# Teaching a nanobody to hold a crystallin-like domain

The target is a Streptomyces killer toxin-like beta/gamma crystallin domain-containing protein from *Catellatospora coxensis*; the sequence shown may be one domain of it. The binder is a nanobody, a single antibody domain that usually grips its target with three loops, CDR1 to CDR3.

Target sequence: MGRRTSWYRSLRMTGVALAAAAVAATVVPAPAHATYVVHCETKASQIHATAGSWCFAGTGSIPVNIPQTSLVLAGDRNLLVEFSDGSSVKVNAWAIRSVCVQIFNSCVPRNTVRITRS

Starting nanobody: QVQLAETGGGLVQPGGARTLSCAASESISSFITMGWYRQAPGKPRELVAEIFLDGVPVYGDSLKGRFTISRDNAANTVNLQMNNLAPEDTALYYCNALIQRGKEYYTYWGQGTQVTVSS

Computed backbone of the complex, before any changes:
Amino acid sequence: MGRRTSWYRSLRMTGVALAAAAVAATVVPAPAHATYVVHCETKASQIHATAGSWCFAGTGSIPVNIPQTSLVLAGDRNLLVEFSDGSSVKVNAWAIRSVCVQIFNSCVPRNTVRITRS
Amino acid sequence: QVQLAETGGGLVQPGGARTLSCAASESISSFITMGWYRQAPGKPRELVAEIFLDGVPVYGDSLKGRFTISRDNAANTVNLQMNNLAPEDTALYYCNALIQRGKEYYTYWGQGTQVTVSS
């Protein structure tokens, strides 16, 4: 039996959605929180790193720690990706951007510290 | 529906070399990524190498520069040159592709080809 050490207790928001309720005008806000991590589905933003891919849905800004980011797939929203060296890239919806520096036939990836979906 | 077919596996002596090839059932020129993962018995699957749409390669951390990935759009293949093989490289090697169809991303896997490095 493994120890459950999830730092993502906020990710299990199950009861929140009901308030969006019968009102069509606001169906957007109930579950539409800040950007959050999801299973990599076909429309999500993807931060592609050497250790694996991290996928995101929602809108807004989220701090992250994704070392060795090499590729960004914007998915269904415009994406701003900020790196630990203070640089950033903006990637329009459904666009793809390589974000590493190429040295000696190899990608030198960057560390992603914040993403913003809009 | 994309099909990926790996070839080039087999038995290799330590220090030996081998080239794996992955053929796709459609043009790879627009694939976002195409590359290789491996899985040894009892271990999780891990990235070996992949090549991006723009030709940029990315390698897994454990390879120490021994492997080289290349893409041949004319042959519709992605190749993995493996040099200085060691018993730790024994694994089932899978071809993988990430593609975009319209406003959706899809991932495809091959059946795998076994590479066995015997001492």

Numbering simply counts along each chain as shown. The structures and the shifts in binding described here are all computed; none has been tested at the bench.

In the starting model, all three loops touch the target. From CDR1, binder Ile32 rests against target Ile96. In CDR2, Glu50 hydrogen-bonds to target His48, Phe52 covers Ser70 and Leu71, Pro57 meets Asn105, and Val58 meets Cys107. CDR3 brings Leu98 to target Leu73, Lys103 to Trp94, and Glu104 and Tyr106 to Thr42. Its Tyr105 pairs backbone to backbone with Thr42, touches Leu73, Gly75 and Trp94, and uses its side chain to hydrogen-bond to the backbone of Gly75. Leu47, from the framework, adds a contact with Thr50.

Each variant below changes the running best, which is replaced only when a variant is predicted to do better.

## Val58Ile + Gln100Leu + Lys103Arg

What happens if Val58 in CDR2 gains a carbon, while in CDR3 Gln100 becomes greasy Leu and Lys103 becomes Arg, keeping its positive charge? The result is a predicted loss, so the starting design remains the running best. There, Val58 touches target Cys107, Lys103 lies against Trp94, and Gln100 only grazes Trp94 and Ile96. The model finds no reliable placement for the variant, so its new contacts can't be read. Replacing polar Gln100 with Leu may contribute, but the three replacements can't be separated.

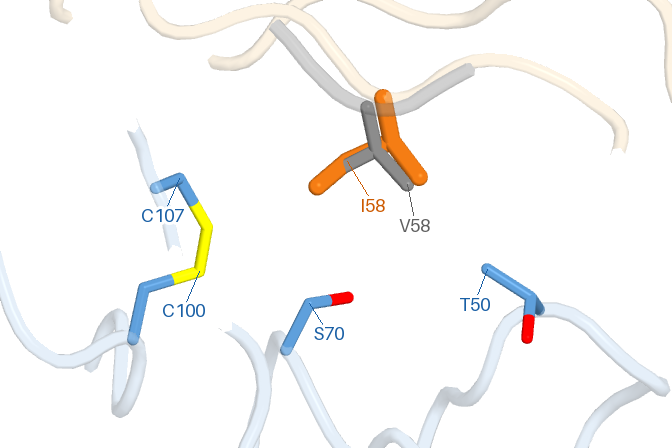
Val58Ile in close-up, with the old side chain in gray, the new one in orange, and target residues Thr50, Ser70, Cys100 and Cys107 in blue. Each close-up shows one of several predicted models, with close polar atoms joined by dashes; some don't hold up in repeat predictions, and the text doesn't count them.

## Pro57Leu

Can Leu do better than Pro at position 57, near the end of CDR2? Yes: this single replacement brings a large predicted gain and becomes the running best. Pro57 rests against target Asn105, whereas Leu57 pairs backbone to backbone with Cys107. A likely reason is that proline's ring restricts its backbone, while leucine's is free to pair. Elsewhere in CDR2, binder Asp54 also picks up a hydrogen bond to target Ser98.

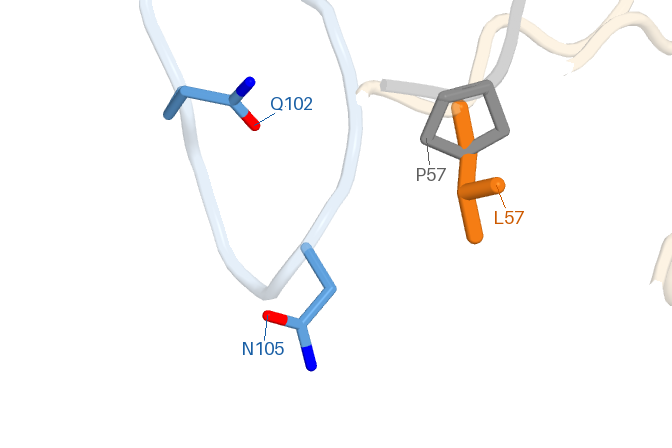
Pro57Leu in close-up, with target residues Gln102 and Asn105.

## Leu57Thr + Tyr105Met + Thr107Phe

Would a small polar Thr serve at position 57, with Met replacing Tyr105 and Phe replacing Thr107 in CDR3? The variant is predicted to destabilize the complex strongly, and the running best stands. Before the change, Leu57 pairs with target Cys107, and Tyr105 combines its Thr42 pairing and Gly75 hydrogen bond with contacts to Leu73, Gly75, Trp94 and Ile96. Thr107 has only a faint contact with Arg3. No dependable pose emerges afterward. Met can't replace tyrosine's hydroxyl, which may be part of the problem, though the other two replacements may matter too.

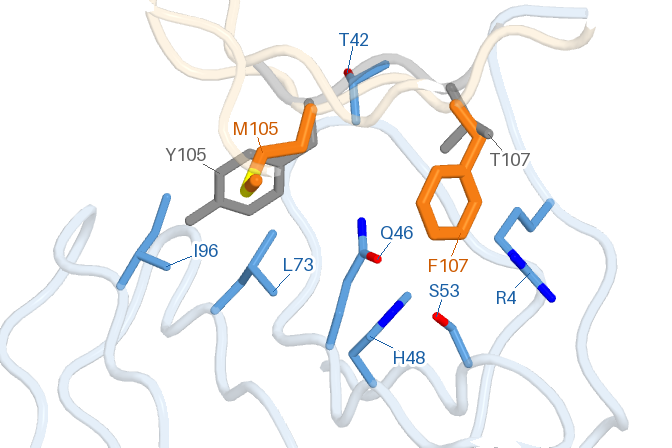
Tyr105Met and Thr107Phe, with the variant laid onto the earlier design's pose near target residues Arg4, Thr42, Gln46, His48, Ser53, Leu73 and Ile96.

## Asp54Asn + Glu104Ala

Can the binder give up two negative charges, Asp54 in CDR2 and Glu104 in CDR3? Not in this design: the predicted loss is large, and the running best is unchanged. In that design, Asp54 hydrogen-bonds to target Ser98 and Glu104 lies against Thr42. The variant's pose is too uncertain to show what replaces those contacts. Losing the charge at position 54 may weaken the link to Ser98, but this pair alone doesn't show which replacement costs more.

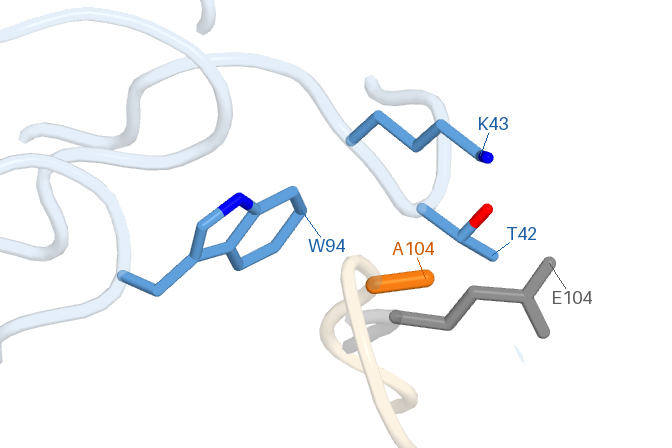
Glu104Ala, with the variant laid onto the earlier design's pose near target residues Thr42, Lys43 and Trp94.

## Ile32Phe

Does a bigger, aromatic side chain help at position 32 in CDR1? It leads to a predicted loss, so Ile32 stays. Ile32 touches target Ile96; Phe32 reaches both Leu71 and Ile96. Gln100 also gains a contact with Ile96 and a hydrogen bond to the backbone of Trp94. Against those gains, Glu50 loses its hydrogen bond to His48, and Asp54 loses the one to Ser98. The bulkier ring may disturb these polar contacts, outweighing its extra greasy contact.

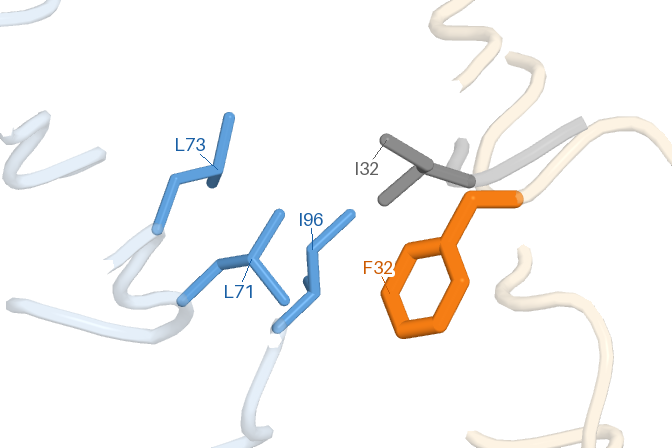
Ile32Phe in close-up, with target residues Leu71, Leu73 and Ile96.

## Glu50Asn + Tyr105Phe

What if CDR2 trades Glu50 for neutral Asn while CDR3 trades Tyr105 for Phe, which is tyrosine without its hydroxyl? This variant suffers a large predicted loss and isn't carried forward. In the running best, Glu50 hydrogen-bonds to target His48, and Tyr105 hydrogen-bonds through its side chain to the backbone of Gly75. The new arrangement isn't predicted with confidence. Phe can't make tyrosine's side-chain hydrogen bond, a plausible part of the cost, but the share due to position 50 is unknown.

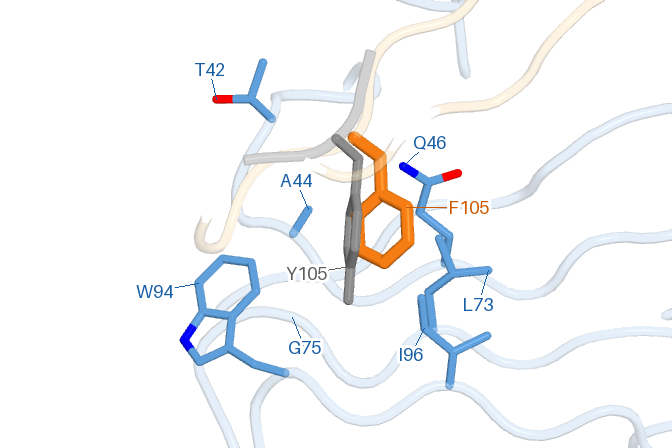
Tyr105Phe, with the variant laid onto the earlier design's pose near target residues Thr42, Ala44, Gln46, Leu73, Gly75, Trp94 and Ile96.

## Asp54Asn

Is Asn acceptable at position 54 when it comes alone? There is still a predicted loss, and the running best keeps Asp54. The hydrogen bond from Asp54 to target Ser98 gives way to a faint contact from Asn54. The whole binder also shifts, with Gln100 gaining a hydrogen bond to the backbone of Trp94 and Tyr105 gaining one to the backbone of Ala95. The charge lost at position 54 may explain the weaker link to Ser98, which the new hydrogen bonds evidently don't offset in the prediction.

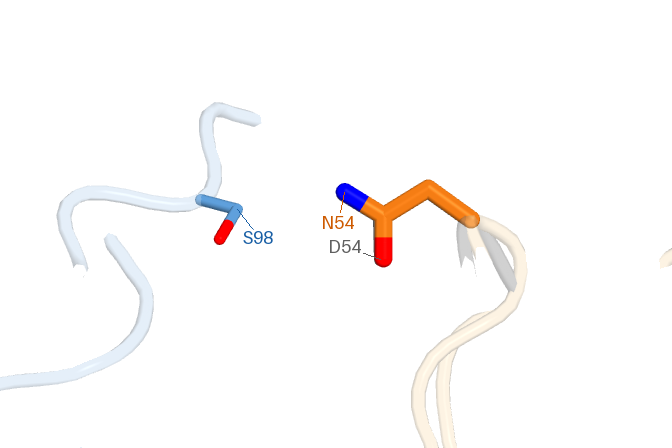
Asp54Asn beside target residue Ser98, with the old binder laid onto the new pose.

## Phe52Val + Tyr105Trp + Tyr108Asp

Could Trp, another large aromatic, stand in for Tyr105 while CDR2's Phe52 shrinks to Val and Tyr108 becomes Asp? The complex is predicted to be strongly destabilized, and the running best holds. Trp105 keeps the backbone pairing with target Thr42 and touches even more residues, with new hydrogen bonds to the backbones of Thr42 and Ala44, but it loses the one to Gly75. Meanwhile, position 52 drops from contacts with His48, Ser70, Leu71 and Ser98 to Leu71 alone, and Asp54 lets go of Ser98. The smaller Val probably accounts for the thinner contact at position 52. Position 108 has no steady contact before or after, so its role remains unclear.

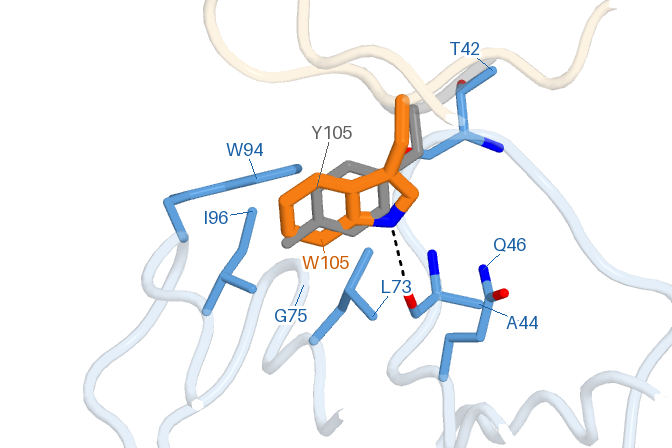
Tyr105Trp in close-up, with target residues Thr42, Ala44, Gln46, Leu73, Gly75, Trp94 and Ile96.

## Leu57Ile + Tyr105His + Tyr108Leu

Will a close relative of Leu work at position 57, with His at 105 and Leu at 108? Together, these replacements produce a large predicted loss, leaving the running best in place. It relies on Leu57 for pairing with target Cys107 and on Tyr105 for contacts around Thr42, Leu73, Gly75, Trp94 and Ile96. The model can't place the variant convincingly. His is smaller and more polar than Tyr, so it may suit this largely greasy patch less well, but the Ile and Leu replacements could also contribute.

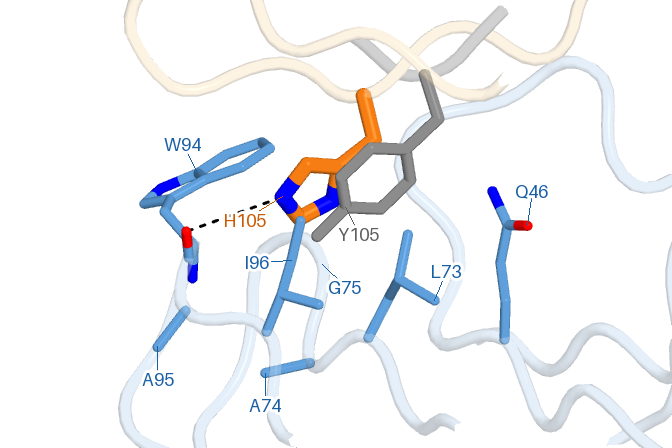
Tyr105His in close-up, with target residues Gln46, Leu73, Ala74, Gly75, Trp94, Ala95 and Ile96.

## Thr33Ser

Can CDR1 lose a single methyl group at position 33? The price is a large predicted loss, so Thr33 stays. Thr33 has only a slight contact with target Leu71, and Ser33 has none. The hydrogen bonds from Glu50 to His48 and from Asp54 to Ser98 also disappear. Ser is smaller than Thr, which fits the lost touch at Leu71, but the contacts don't show why so modest a change would disturb the other two sites.

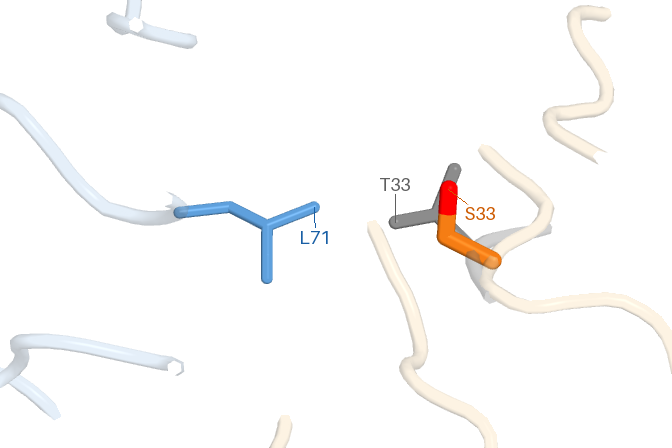
Thr33Ser in close-up, with target residue Leu71.

## Leu53Phe + Asp54Asn + Glu104Ala

What if the earlier Asp54Asn and Glu104Ala pair returns with Phe replacing Leu53 in CDR2? This time there is a plain predicted gain, and the triple variant becomes the running best. Leu53 has no steady contact, while Phe53 reaches target Ile96. Asn54 only brushes Ser98, Ala104 still touches Thr42, and Phe52 loses its contact with Ser98. The earlier pair was built on the same design and did much worse, so Phe53 makes the difference here, probably by adding a large greasy surface beside Ile96.

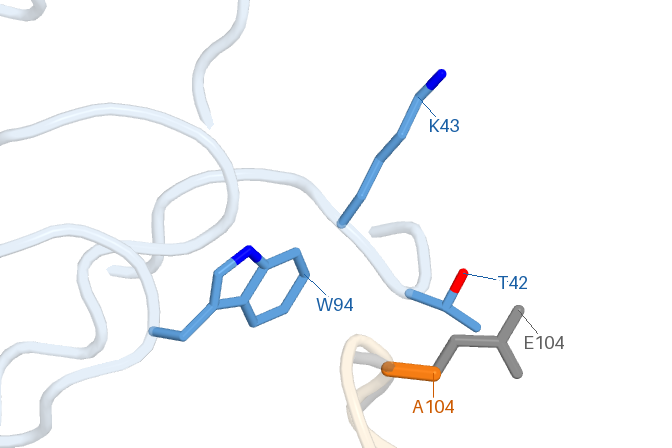
Glu104Ala in close-up, with target residues Thr42, Lys43 and Trp94.

## Phe53Glu + Asn54Lys + Leu98Trp

Does the site accept charge in CDR2, with Glu at 53 and Lys at 54, alongside a larger Trp at 98 in CDR3? The prediction is a large loss, and the running best keeps all three of its residues. There, Phe53 touches target Ile96, Asn54 scarcely meets Ser98, and Leu98 covers Leu73. No trustworthy arrangement is found for the variant. Negative Glu is a poor match for greasy Ile96, a reasonable suspect, although Lys54 and Trp98 can't be cleared.

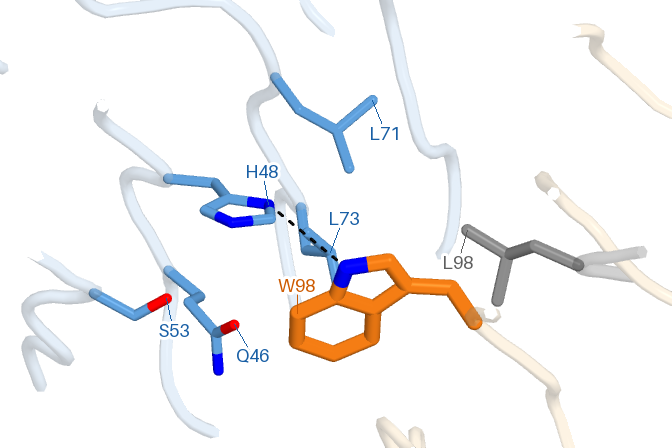
Leu98Trp in close-up, with target residues Gln46, His48, Ser53, Leu71 and Leu73.

## Phe53Leu + Ala104Tyr

Can position 53 return to Leu if Tyr at position 104 supplies an aromatic ring instead? Here too the predicted loss is large, and Phe53 and Ala104 remain. In the running best, they touch target Ile96 and Thr42, respectively; the variant's own contacts can't be trusted. Returning to Leu53 alone would recreate the Asp54Asn + Glu104Ala variant, which already fared poorly. Leu's smaller greasy surface may therefore explain part of the loss, but Tyr104's share is unknown.

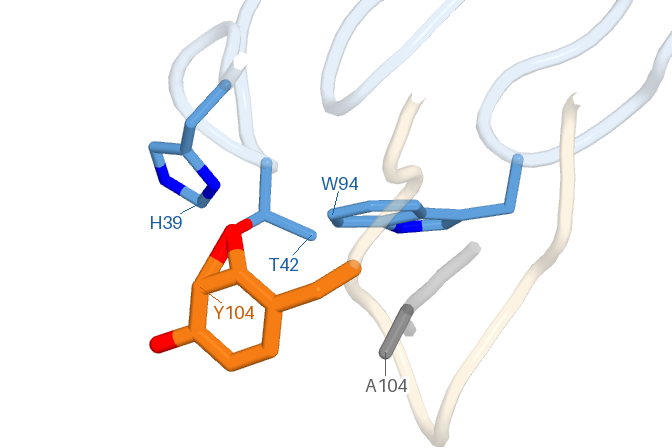
Ala104Tyr in close-up, with target residues His39, Thr42 and Trp94.

## Tyr105Phe

How much does the hydroxyl of Tyr105 matter when nothing else changes? A great deal, by this prediction: its removal is expected to destabilize the complex strongly, so Tyr105 stays. Phe105 keeps the backbone pairing with target Thr42 and the contacts with Leu73 and Trp94, and it gains Ile96. It loses its contact with Gly75 and the hydrogen bond to that residue's backbone, and the binder's placement shifts. With the aromatic ring still present, the missing hydroxyl is the likely cause.

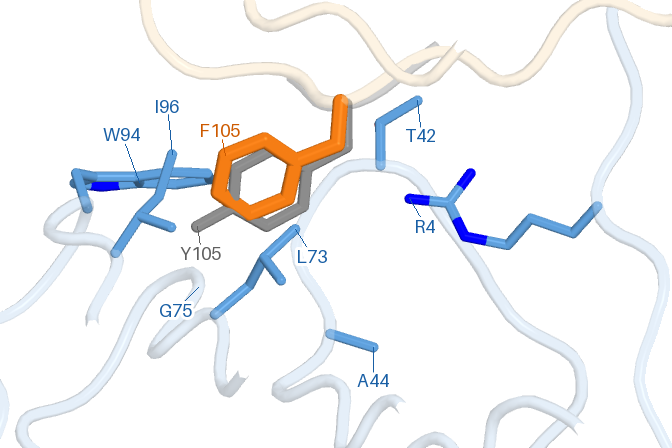
Tyr105Phe in close-up, with target residues Arg4, Thr42, Ala44, Leu73, Gly75, Trp94 and Ile96.

## Leu57Ser + Lys103Thr

Would two small polar residues work, Ser at 57 in CDR2 and Thr at 103 in CDR3? They bring a large predicted loss, and the running best goes forward unchanged. It has Leu57 paired with target Cys107 and Lys103 lying along Trp94. The model offers no firm pose for the replacements. Thr is much shorter than Lys and may cover less of Trp94, but Ser57 could be equally responsible.

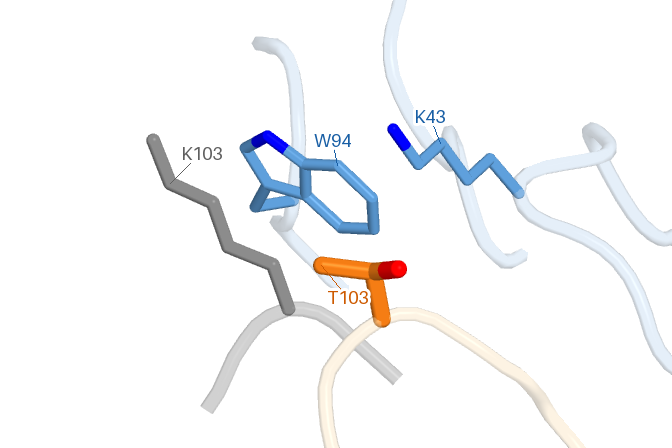
Lys103Thr in close-up, with target residues Lys43 and Trp94.

## Glu50Thr + Lys103Trp

What if position 103 gets an aromatic Trp to meet the target's own Trp94, while Glu50 becomes Thr? The complex is again predicted to be much less stable, so neither replacement is kept. Lys103 already lies against Trp94, and Glu50 both touches and hydrogen-bonds to His48. How the new residues sit is unresolved. Exchanging a charged, flexible chain for a bulky ring may be unfavorable, but the contribution of Thr50 can't be separated.

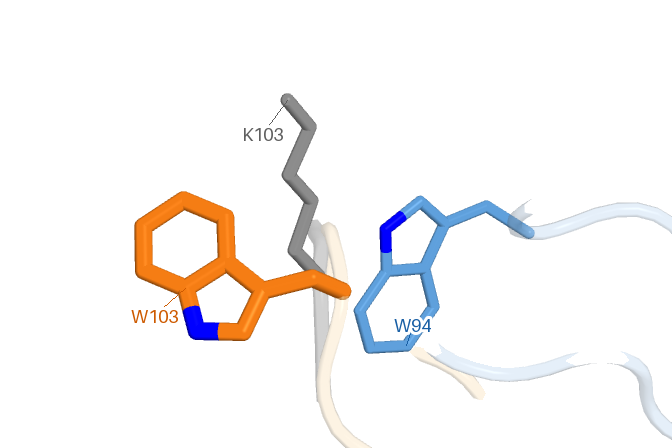
Lys103Trp, with the variant laid onto the earlier design's pose near target residue Trp94.

## Glu50Asn + Phe52Leu

Can two CDR2 contacts be trimmed together, with Asn for Glu50 and Leu for Phe52? Yes: the pair gives a plain predicted gain and becomes the running best. On paper, it first looks like a sacrifice. Asn50 has no steady contact, losing Glu50's hydrogen bond to target His48, and Leu52 only skims Ser70, Ser98 and Cys100. But Ile32 now reaches Leu71, and Phe53 adds Leu71 and Arg97. The smaller Leu52 may leave room for these neighbors, though the credit belongs to the pair.

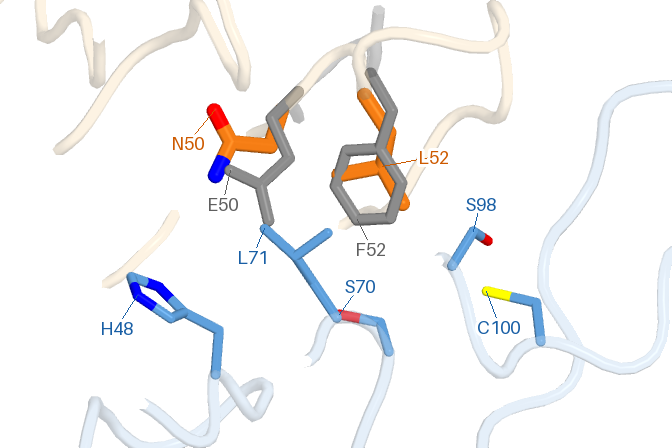
Phe52Leu and Glu50Asn in close-up, with target residues His48, Ser70, Leu71, Ser98 and Cys100.

## Leu98Met + Tyr105Ile

Could two flexible or branched greasy residues replace Leu98 and Tyr105 in CDR3? The answer is a large predicted loss, and the running best remains. Met98 moves from target Leu73 to His48. Ile105 keeps only Leu73, giving up the pairing with Thr42, the hydrogen bond to Gly75's backbone, and contacts with Thr42, Gln46, Gly75 and Trp94. Ile32 also loses Leu73, and Tyr106 loses Thr42. Ile has neither an aromatic ring nor a hydroxyl, which fits much of what disappears at 105, but Met98 may add to the loss.

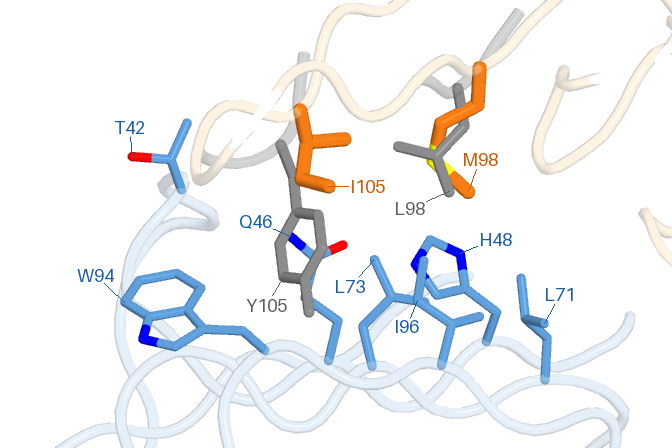
Tyr105Ile and Leu98Met in close-up, with target residues Thr42, Gln46, His48, Leu71, Leu73, Trp94 and Ile96.

## Gln100Ile + Ala104Thr

Can CDR3 manage with greasy Ile at 100 and a slightly larger, polar Thr at 104? There is a predicted loss, so Gln100 and Ala104 stay. Gln100's side chain hydrogen-bonds to the backbone of target Trp94; Ile100 merely grazes Trp94 and Ile96. Thr104 makes a firmer contact with Thr42 than Ala104 does, but Tyr106 loses its own contact there. Ile's side chain can't form hydrogen bonds, a likely part of the cost, although Thr104 may share the blame.

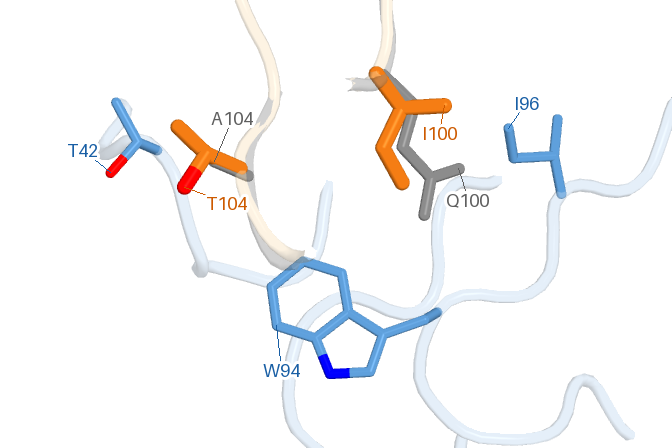
Gln100Ile and Ala104Thr in close-up, with target residues Thr42, Trp94 and Ile96.

## The best design

The overall best is the variant that introduced Glu50Asn + Phe52Leu. Relative to the start, it also carries Leu53Phe, Asp54Asn, Pro57Leu and Glu104Ala, and its predicted gain over the starting design is large.

Final nanobody: QVQLAETGGGLVQPGGARTLSCAASESISSFITMGWYRQAPGKPRELVANILFNGVLVYGDSLKGRFTISRDNAANTVNLQMNNLAPEDTALYYCNALIQRGKAYYTYWGQGTQVTVSS

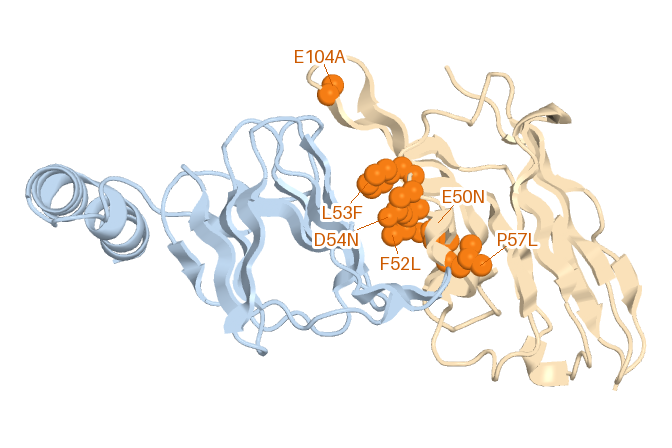
The whole final complex, with the target in pale blue, the binder in pale orange, and the side chains that differ from the start as orange spheres.

## What this target wants from a binder

The predictions favor a greasy center framed by well-placed hydrogen bonds. At the center, target residues Leu71, Leu73 and Ile96 meet binder Ile32, Phe53 and Leu98. Position 53 favors a large aromatic: Phe outdoes Leu when the rest of the design is the same. Position 32 favors Ile over the bulkier Phe. Leu98 is the safe choice, though Trp and Met were tried there only alongside other replacements.

Tyr105 is the clearest anchor. It needs both its ring and its hydroxyl: Phe alone brings a large predicted loss, and variants with Met, Trp, His or Ile also fare badly, though always with other replacements present. Nearby, Gln100 and Lys103 both engage Trp94. Keeping a polar, hydrogen-bonding side chain at 100 and a long, positive one at 103 is sensible, but no replacement at either position was tested alone.

At position 57, Leu is clearly favored over Pro, and its backbone pairs with target Asn105 and Cys107 in the final model. Thr, Ile and Ser look unpromising there, but each came with other replacements. Thr33 deserves care too, since even Ser is predicted to cost a lot, for reasons the contacts only partly show.

Some positions depend on their surroundings. Asn54 is unfavorable by itself in an earlier design, yet it belongs to the best one, where Phe53 is present. Ala104 is likewise accepted there. Asn50 and Leu52 help as a pair, so neither can be credited alone, and the hydrogen bond from Glu50 to His48 appears dispensable.

The predictions therefore advise against removing Tyr105's hydroxyl, restoring proline at 57, or giving up the aromatic ring at 53. They also urge caution about placing charge against the greasy center, an idea tested only in combination. More contacts don't guarantee a better prediction: Phe32 and Trp105 both gain some in variants that lose overall.